The target is a four helix bundle protein from Gemmatimonas.

Target sequence: MWQRAQSFAAAVYGATTTMRGRDVVSLRSQLRRASQSIAANIAEGANAAGARDFARYLQISIGSASETESHLDLARRTSVVDDAVAMPLIDEVVEIRRMLIVLRRRVLAG

Starting minibinder: SIEEFRKLLKEILRRKMKRFGLENDEELIEAIESAIEKMNEEQLRQFKEMLEKIEEKVKKGVSPEEARLRFLIALAIIV

This is the structural model for those sequences.
Amino acid sequence: MWQRAQSFAAAVYGATTTMRGRDVVSLRSQLRRASQSIAANIAEGANAAGARDFARYLQISIGSASETESHLDLARRTSVVDDAVAMPLIDEVVEIRRMLIVLRRRVLAG
Amino acid sequence: SIEEFRKLLKEILRRKMKRFGLENDEELIEAIESAIEKMNEEQLRQFKEMLEKIEEKVKKGVSPEEARLRFLIALAIIV
Repeated sequence: MWQRAQSFAAAVYGATTTMRGRDVVSLRSQLRRASQSIAANIAEGANAAGARDFARYLQISIGSASETESHLDLARRTSVVDDAVAMPLIDEVVEIRRMLIVLRRRVLAG
Repeated sequence: SIEEFRKLLKEILRRKMKRFGLENDEELIEAIESAIEKMNEEQLRQFKEMLEKIEEKVKKGVSPEEARLRFLIALAIIV
């Protein structure tokens, strides 16, 4: 998940390079922060002392994935990011979130 | 070949999944096997090394619960 989430954050960074101007700078910053937070919290969880601690970091990553999806949807609806760019990113973050939920469930089941 | 290496890692993965009681988790297995198909040769070697380190810890007396947790953490990092 970390590898996939990091590749996703790089793709978001590239897709948001054209978001220039005062009226979109805040959305660009929030989108980049949220997408980078997905991988960062997975990596932070790698030092977990136990399953509940690891699951807590995974939950933070899941929340960041949901926030990223929300920002991408707004960027798409306002035409700040083209549909052809935004839709594949939305599909990818939804898949990342789904797998994080599965992983967290397995961590807690043991 | 790289494809033979992927096949070997999938077999190792399924054996480890069975060891930790995860063999019926088709959704997790499919996600990991899909990730293996996308890995380059260096990533495949890194994944194999992570699995070997877990096995070394088990031989040194790490509890089954700790070994299972470290396996799930390794999957989370490499996938």

Binding was never measured; every structure and outcome here is a computed prediction.

## Mutant 1: Glu27Asp, Ile77Met, Ile78Val

With Glu27Asp, Ile77Met and Ile78Val made together, binding was expected to increase relative to the starting design. In the binder's fourth helix, Ile77 had touched only target Ala46, whereas the longer, flexible methionine also reached Trp2, Ile42 and Ala43. In the second helix, Asp27 kept the salt bridge to target Arg98 but lost glutamate's packing against Arg98 and Val102. Binder residue 78 grazed target Gln3 either way. Met77 was the likeliest contributor, though no edit was isolated. This mutant became the current lead.

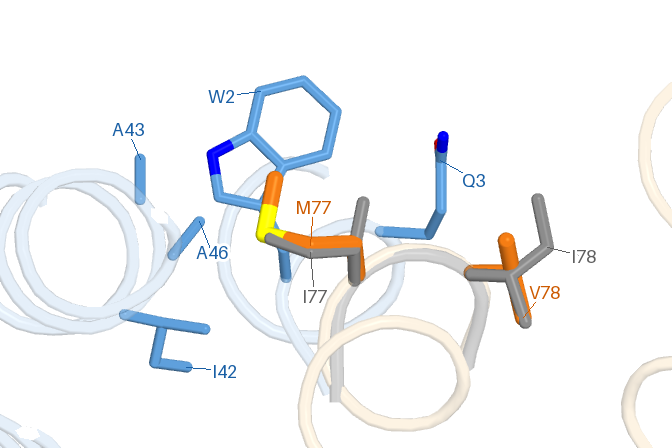
Ile77Met and Ile78Val, with old side chains gray and new ones orange, beside target Trp2, Gln3, Ile42, Ala43 and Ala46 in blue. In every panel, a dashed line is a polar contact in that particular model; only those that persist from model to model count as bonds in the text.

## Mutant 2: Ala35Asn

Ala35Asn probably left the binder holding the target more tightly, according to the prediction, and was kept. Alanine, in the second helix, had made no lasting contact; the larger asparagine reached target Met99. Binder Asp27 and Leu28 also settled against target Val102, and Leu28 against Leu103. This broader packing may have outweighed the loss of polar links to target Arg98 and Arg106.

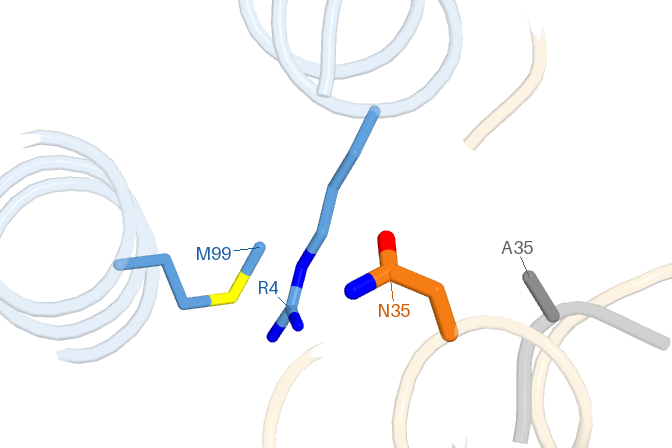
Ala35Asn with target Arg4 and Met99.

## Mutant 3: Leu69Lys

Leu69Lys registered as a large predicted regression from the current lead and was dropped. Leucine, in the fourth helix, had covered target Gly50 and Ala51. Lysine retained only Ala51, while binder Leu72 lost target Val107 and binder Arg70 lost its hydrogen bond to the target backbone. Glycine and alanine side chains offer a charge no partner, which may explain the preference for leucine.

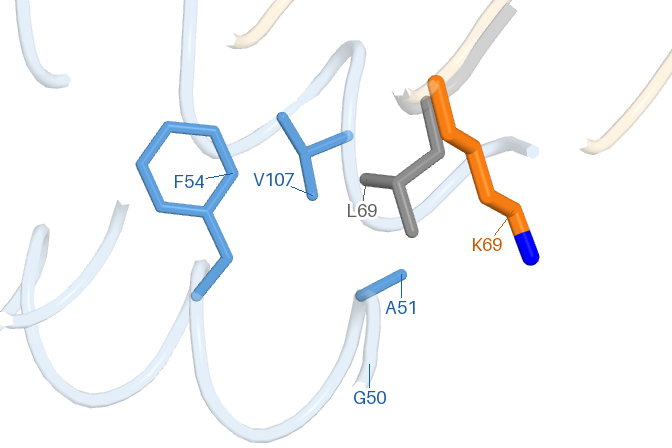
Leu69Lys with target Gly50, Ala51, Phe54 and Val107.

## Mutant 4: Asp25Glu

With Asp25Glu, binding was expected to decrease sharply, so the current lead stood. This loop residue kept its salt bridge to target Arg106 and added one to Arg105. However, binder Asp27 and Leu28 lost their packing against target Val102, and Leu28 against Leu103. The extra methylene plausibly shifted the neighbouring helix, at a cost that new salt bridges could not repay.

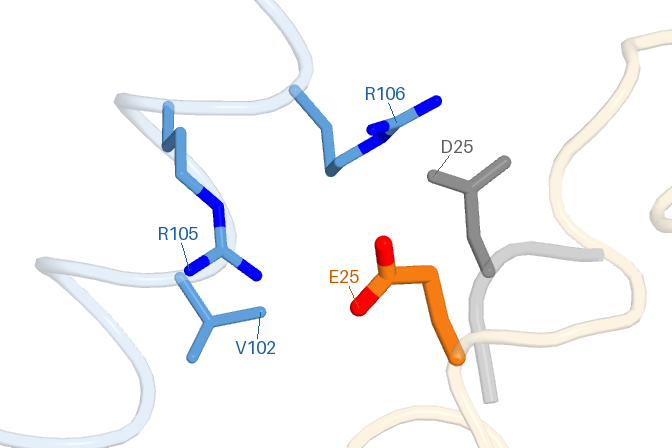
Asp25Glu with target Val102, Arg105 and Arg106.

## Mutant 5: Ile73Lys

Ile73Lys was predicted to leave the binder more tightly bound, and was carried forward. Lysine preserved this fourth-helix position's contacts with target Ala46 and Phe54 and hydrogen-bonded to the backbone of Ala48, a role binder Arg70 gave up. Its hydrocarbon stem apparently stood in for isoleucine while its amine found a partner, which lysine at position 69 had not.

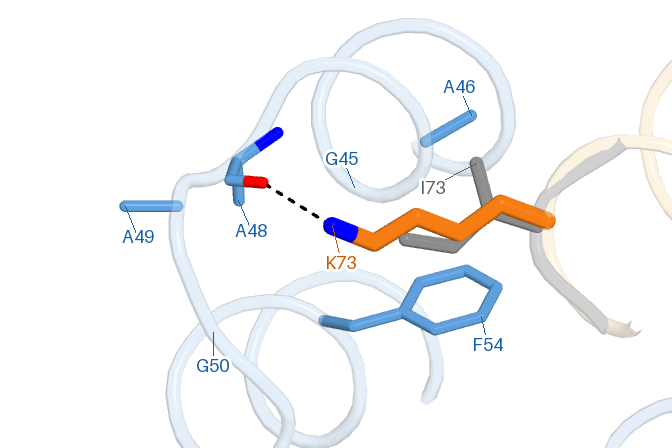
Ile73Lys with target residues including Ala46, Ala48 and Phe54.

## Mutant 6: Leu28Met

Leu28Met came out as a large computed step back and was discarded. Both side chains reached from the second helix to target Val102 and Leu103, but only leucine also met Arg106. Binder Asp27 lost target Val102, and binder Lys38 lost its packing with target Arg4 and its salt bridge to Glu92. Leucine's branched shape seemed to matter beyond its hydrophobicity.

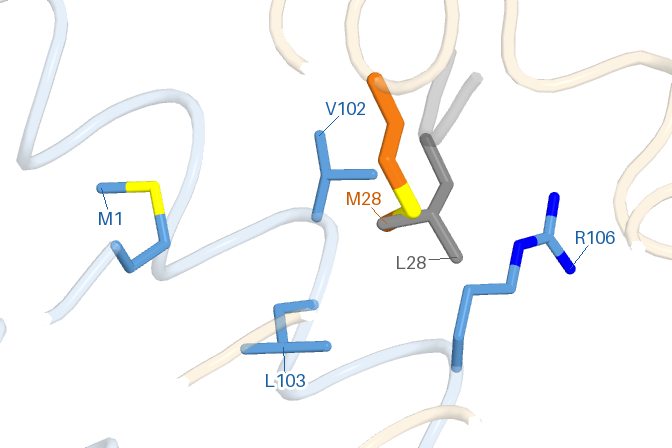
Leu28Met with target Met1, Val102, Leu103 and Arg106.

## Mutant 7: Ala31Val

Once Ala31Val was introduced, binding was expected to increase, and the edit joined the current lead. Alanine, in the second helix, had touched target Met99; valine spanned Met99 and Val102. Its added methyl groups likely filled space over this nonpolar patch, although binder Leu28 lost touch with target Leu103.

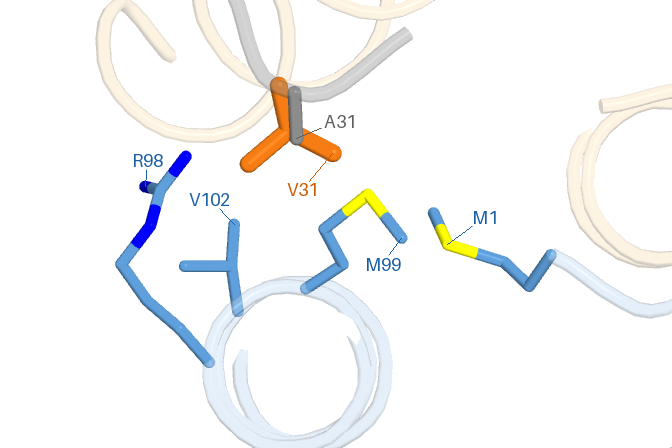
Ala31Val with target Met1, Arg98, Met99 and Val102.

## Mutant 8: Lys38Glu

Lys38Glu probably left the modelled binding just as tight, and was not adopted. Lysine, in the second helix, had rested against target Arg4 despite their like charges. Glutamate might have turned repulsion into attraction, but it only brushed the arginine and formed no salt bridge.

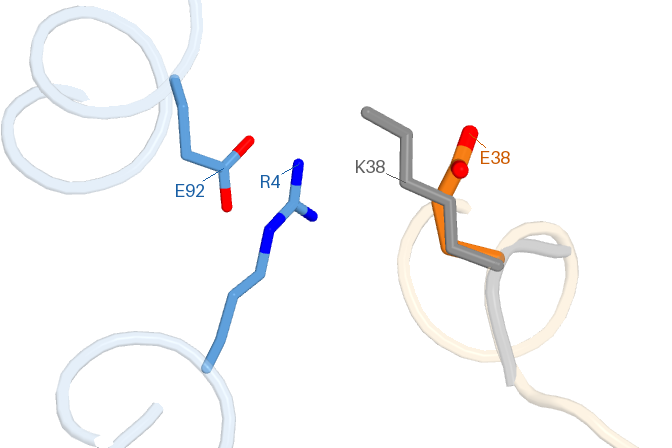
Lys38Glu with target Arg4 and Glu92.

## Mutant 9: Lys38Gly

Lys38Gly brought no predicted change from the current lead, which kept its lysine. Glycine removed both the packing and the repulsion with target Arg4. Either the effects cancelled or, as the glutamate also suggested, this position contributed little.

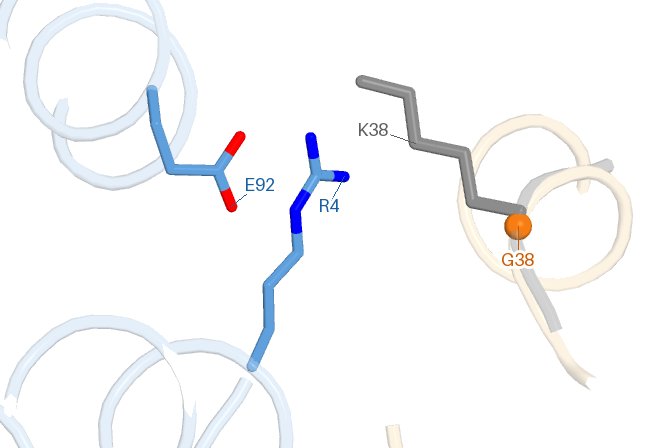
Lys38Gly with target Arg4 and Glu92.

## Mutant 10: Ala76Met

With Ala76Met, binding was expected to decrease, so alanine stayed. This fourth-helix residue kept its backbone hydrogen bonds to target Met1 and Trp2, and its new side chain met Met1, Ile42 and Leu103. Yet binder Leu72 lost target Leu103 and Val107, and binder Leu28 lost target Val102. Methionine may have gained its contacts by displacing well-placed neighbours.

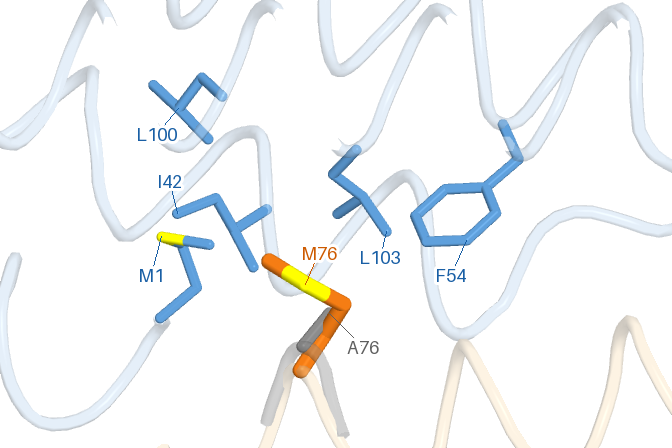
Ala76Met with target Met1, Ile42, Phe54, Leu100 and Leu103.

## Mutant 11: Ala76Tyr, Val78Thr, Val79Ser

Together, Ala76Tyr, Val78Thr and Val79Ser left predicted binding about as tight as before, and none was retained. Tyr76 kept alanine's backbone bonds, lay against target Phe54, Leu103 and Val107, and hydrogen-bonded to the Leu103 backbone. Thr78, like valine, only skimmed target Gln3, while the terminal Ser79 added hydrogen bonds to the target backbone at Met1 and Gln3.

Binder Leu28 and Leu72 again lost packing, so gains and losses may have balanced. Bulk at position 76 was evidently tolerable in this combination, but tyrosine's own effect could not be separated.

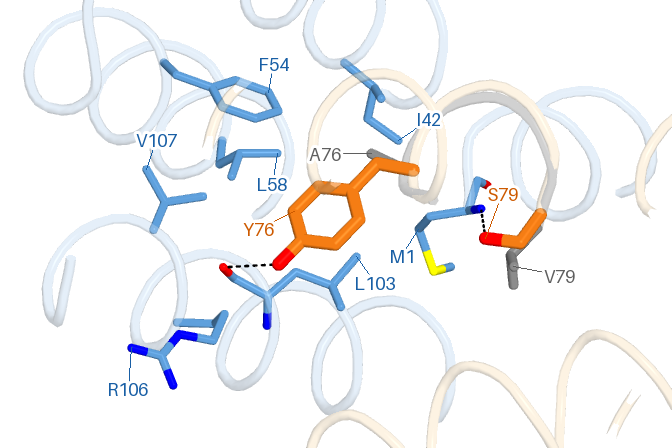
Ala76Tyr and Val79Ser with target residues including Met1, Phe54, Leu103 and Val107.

## Mutant 12: Glu30Gln

Glu30Gln amounted to no computed change and was set aside. Glutamate, in the second helix, had formed a salt bridge with target Arg98; neutral glutamine made no persistent contact. The bridge seemed worth little, as is common when water competes for the charges.

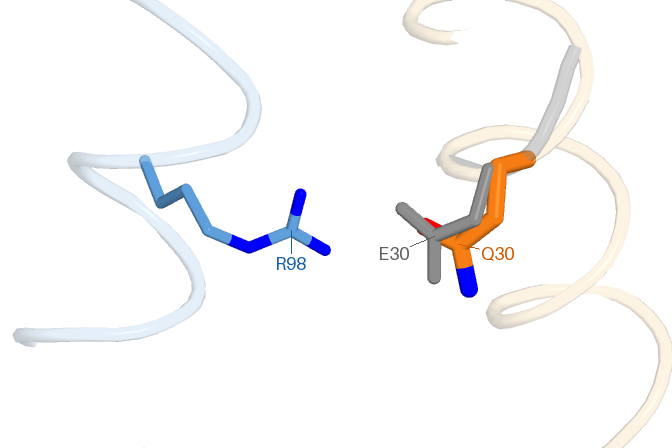
Glu30Gln with target Arg98.

## Mutant 13: Glu30Asp

With Glu30Asp, binding was expected to stay level, and the current lead remained. Aspartate preserved the negative charge but lost the bridge to target Arg98, presumably for lack of reach.

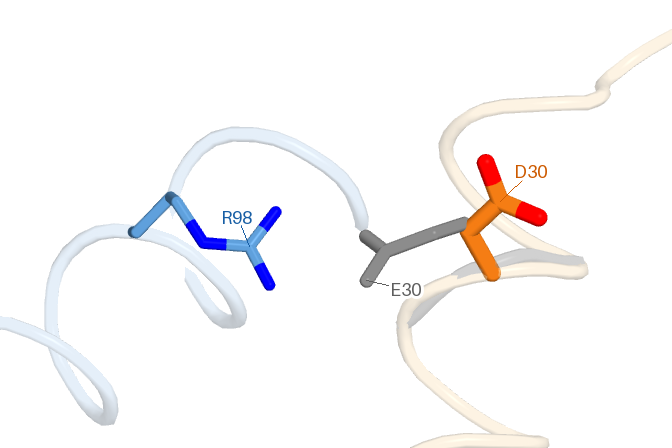
Glu30Asp with target Arg98.

## Mutant 14: Glu30Arg

Glu30Arg probably left the binder just as tightly bound, by the prediction, and was not kept. Reversing the charge removed the bridge to target Arg98 and created no stable contact. The flexible arginine may have avoided repulsion by turning toward solvent.

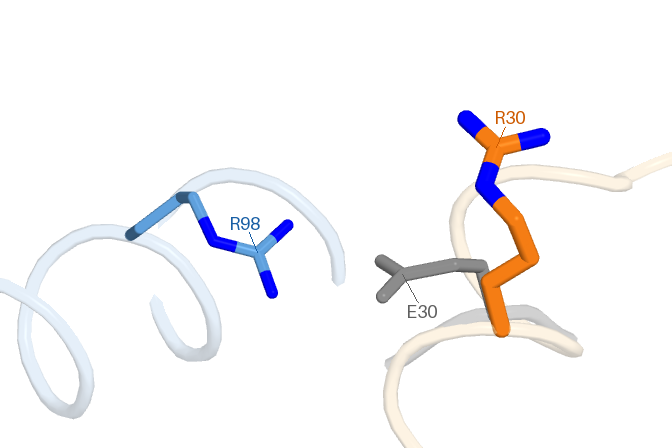
Glu30Arg with target Arg98.

## Mutant 15: Asp27Ser

Asp27Ser registered as a predicted tie with the current lead, so aspartate stayed. Serine still touched target Val102 but gave up the salt bridge that aspartate by then made with target Arg105. This charge pair also appeared dispensable.

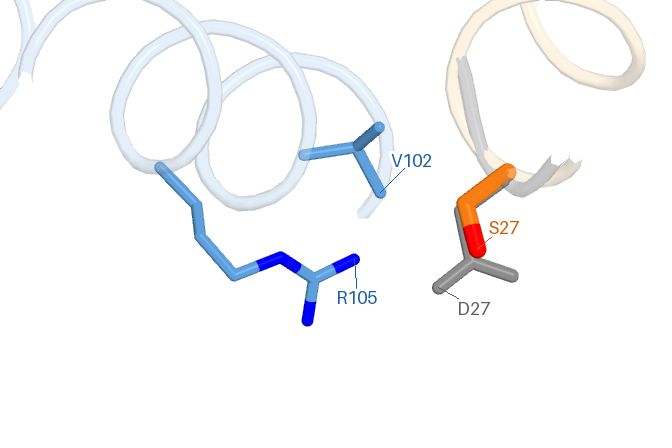
Asp27Ser with target Val102 and Arg105.

## Mutant 16: Glu30Leu

Once Glu30Leu was made, binding was expected to hold level, and the edit was passed over. Leucine lost the bridge to target Arg98 without engaging anything else, suggesting that no nonpolar target surface lay within easy reach.

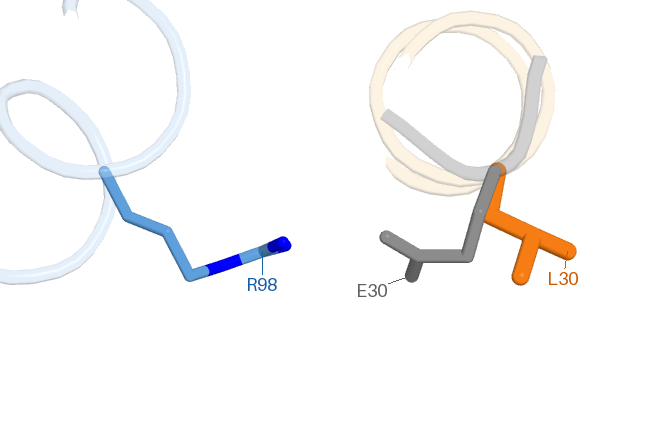
Glu30Leu with target Arg98.

## Mutant 17: Glu30Lys

Glu30Lys left modelled binding about as tight, and glutamate remained. Like every other replacement here, lysine gave up target Arg98 and found no steady partner, supporting the view that this side chain mattered little.

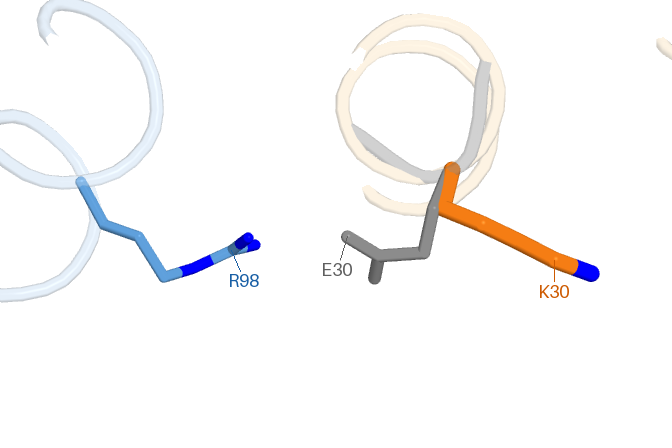
Glu30Lys with target Arg98.

## What the predictions favored

The best design overall was mutant 7, carrying Glu27Asp, Ala31Val, Ala35Asn, Ile73Lys, Ile77Met and Ile78Val. It was predicted to bind far better than the starting design, with a confidently modelled interface.

Final sequence: SIEEFRKLLKEILRRKMKRFGLENDEDLIEVIESNIEKMNEEQLRQFKEMLEKIEEKVKKGVSPEEARLRFLKALAMVV

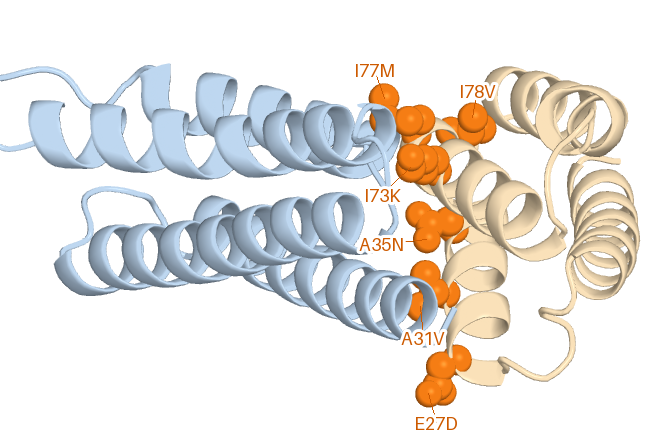
The final complex, with the target pale blue, the binder pale orange and side chains that differ from the start as orange spheres.

The predictions favored closely fitted, mostly nonpolar packing from two binder helices. On the fourth, that meant leucine at 69 over target Gly50 and Ala51, leucine at 72 against target Leu103, Arg106 and Val107, and lysine at 73, which both packed and bonded to the target backbone. A long, flexible methionine at 77 probably helped, while the backbone at 76 and 79 paired with the target's N-terminus.

On the second helix, they favored branched leucine at 28 against target Val102 and Arg106, compact valine at 31 over target Met99 and Val102, and asparagine at 35, which ended up hydrogen-bonded to target Arg4. The preceding loop did better with a short aspartate at 25, paired with target Arg106.

The edits to avoid were lysine at 69, glutamate at 25, and methionine at 28 or 76, each of which cost packing elsewhere. Changing the charge at binder positions 27, 30 and 38 made little predicted difference, so preserving the fit appeared more valuable than collecting salt bridges.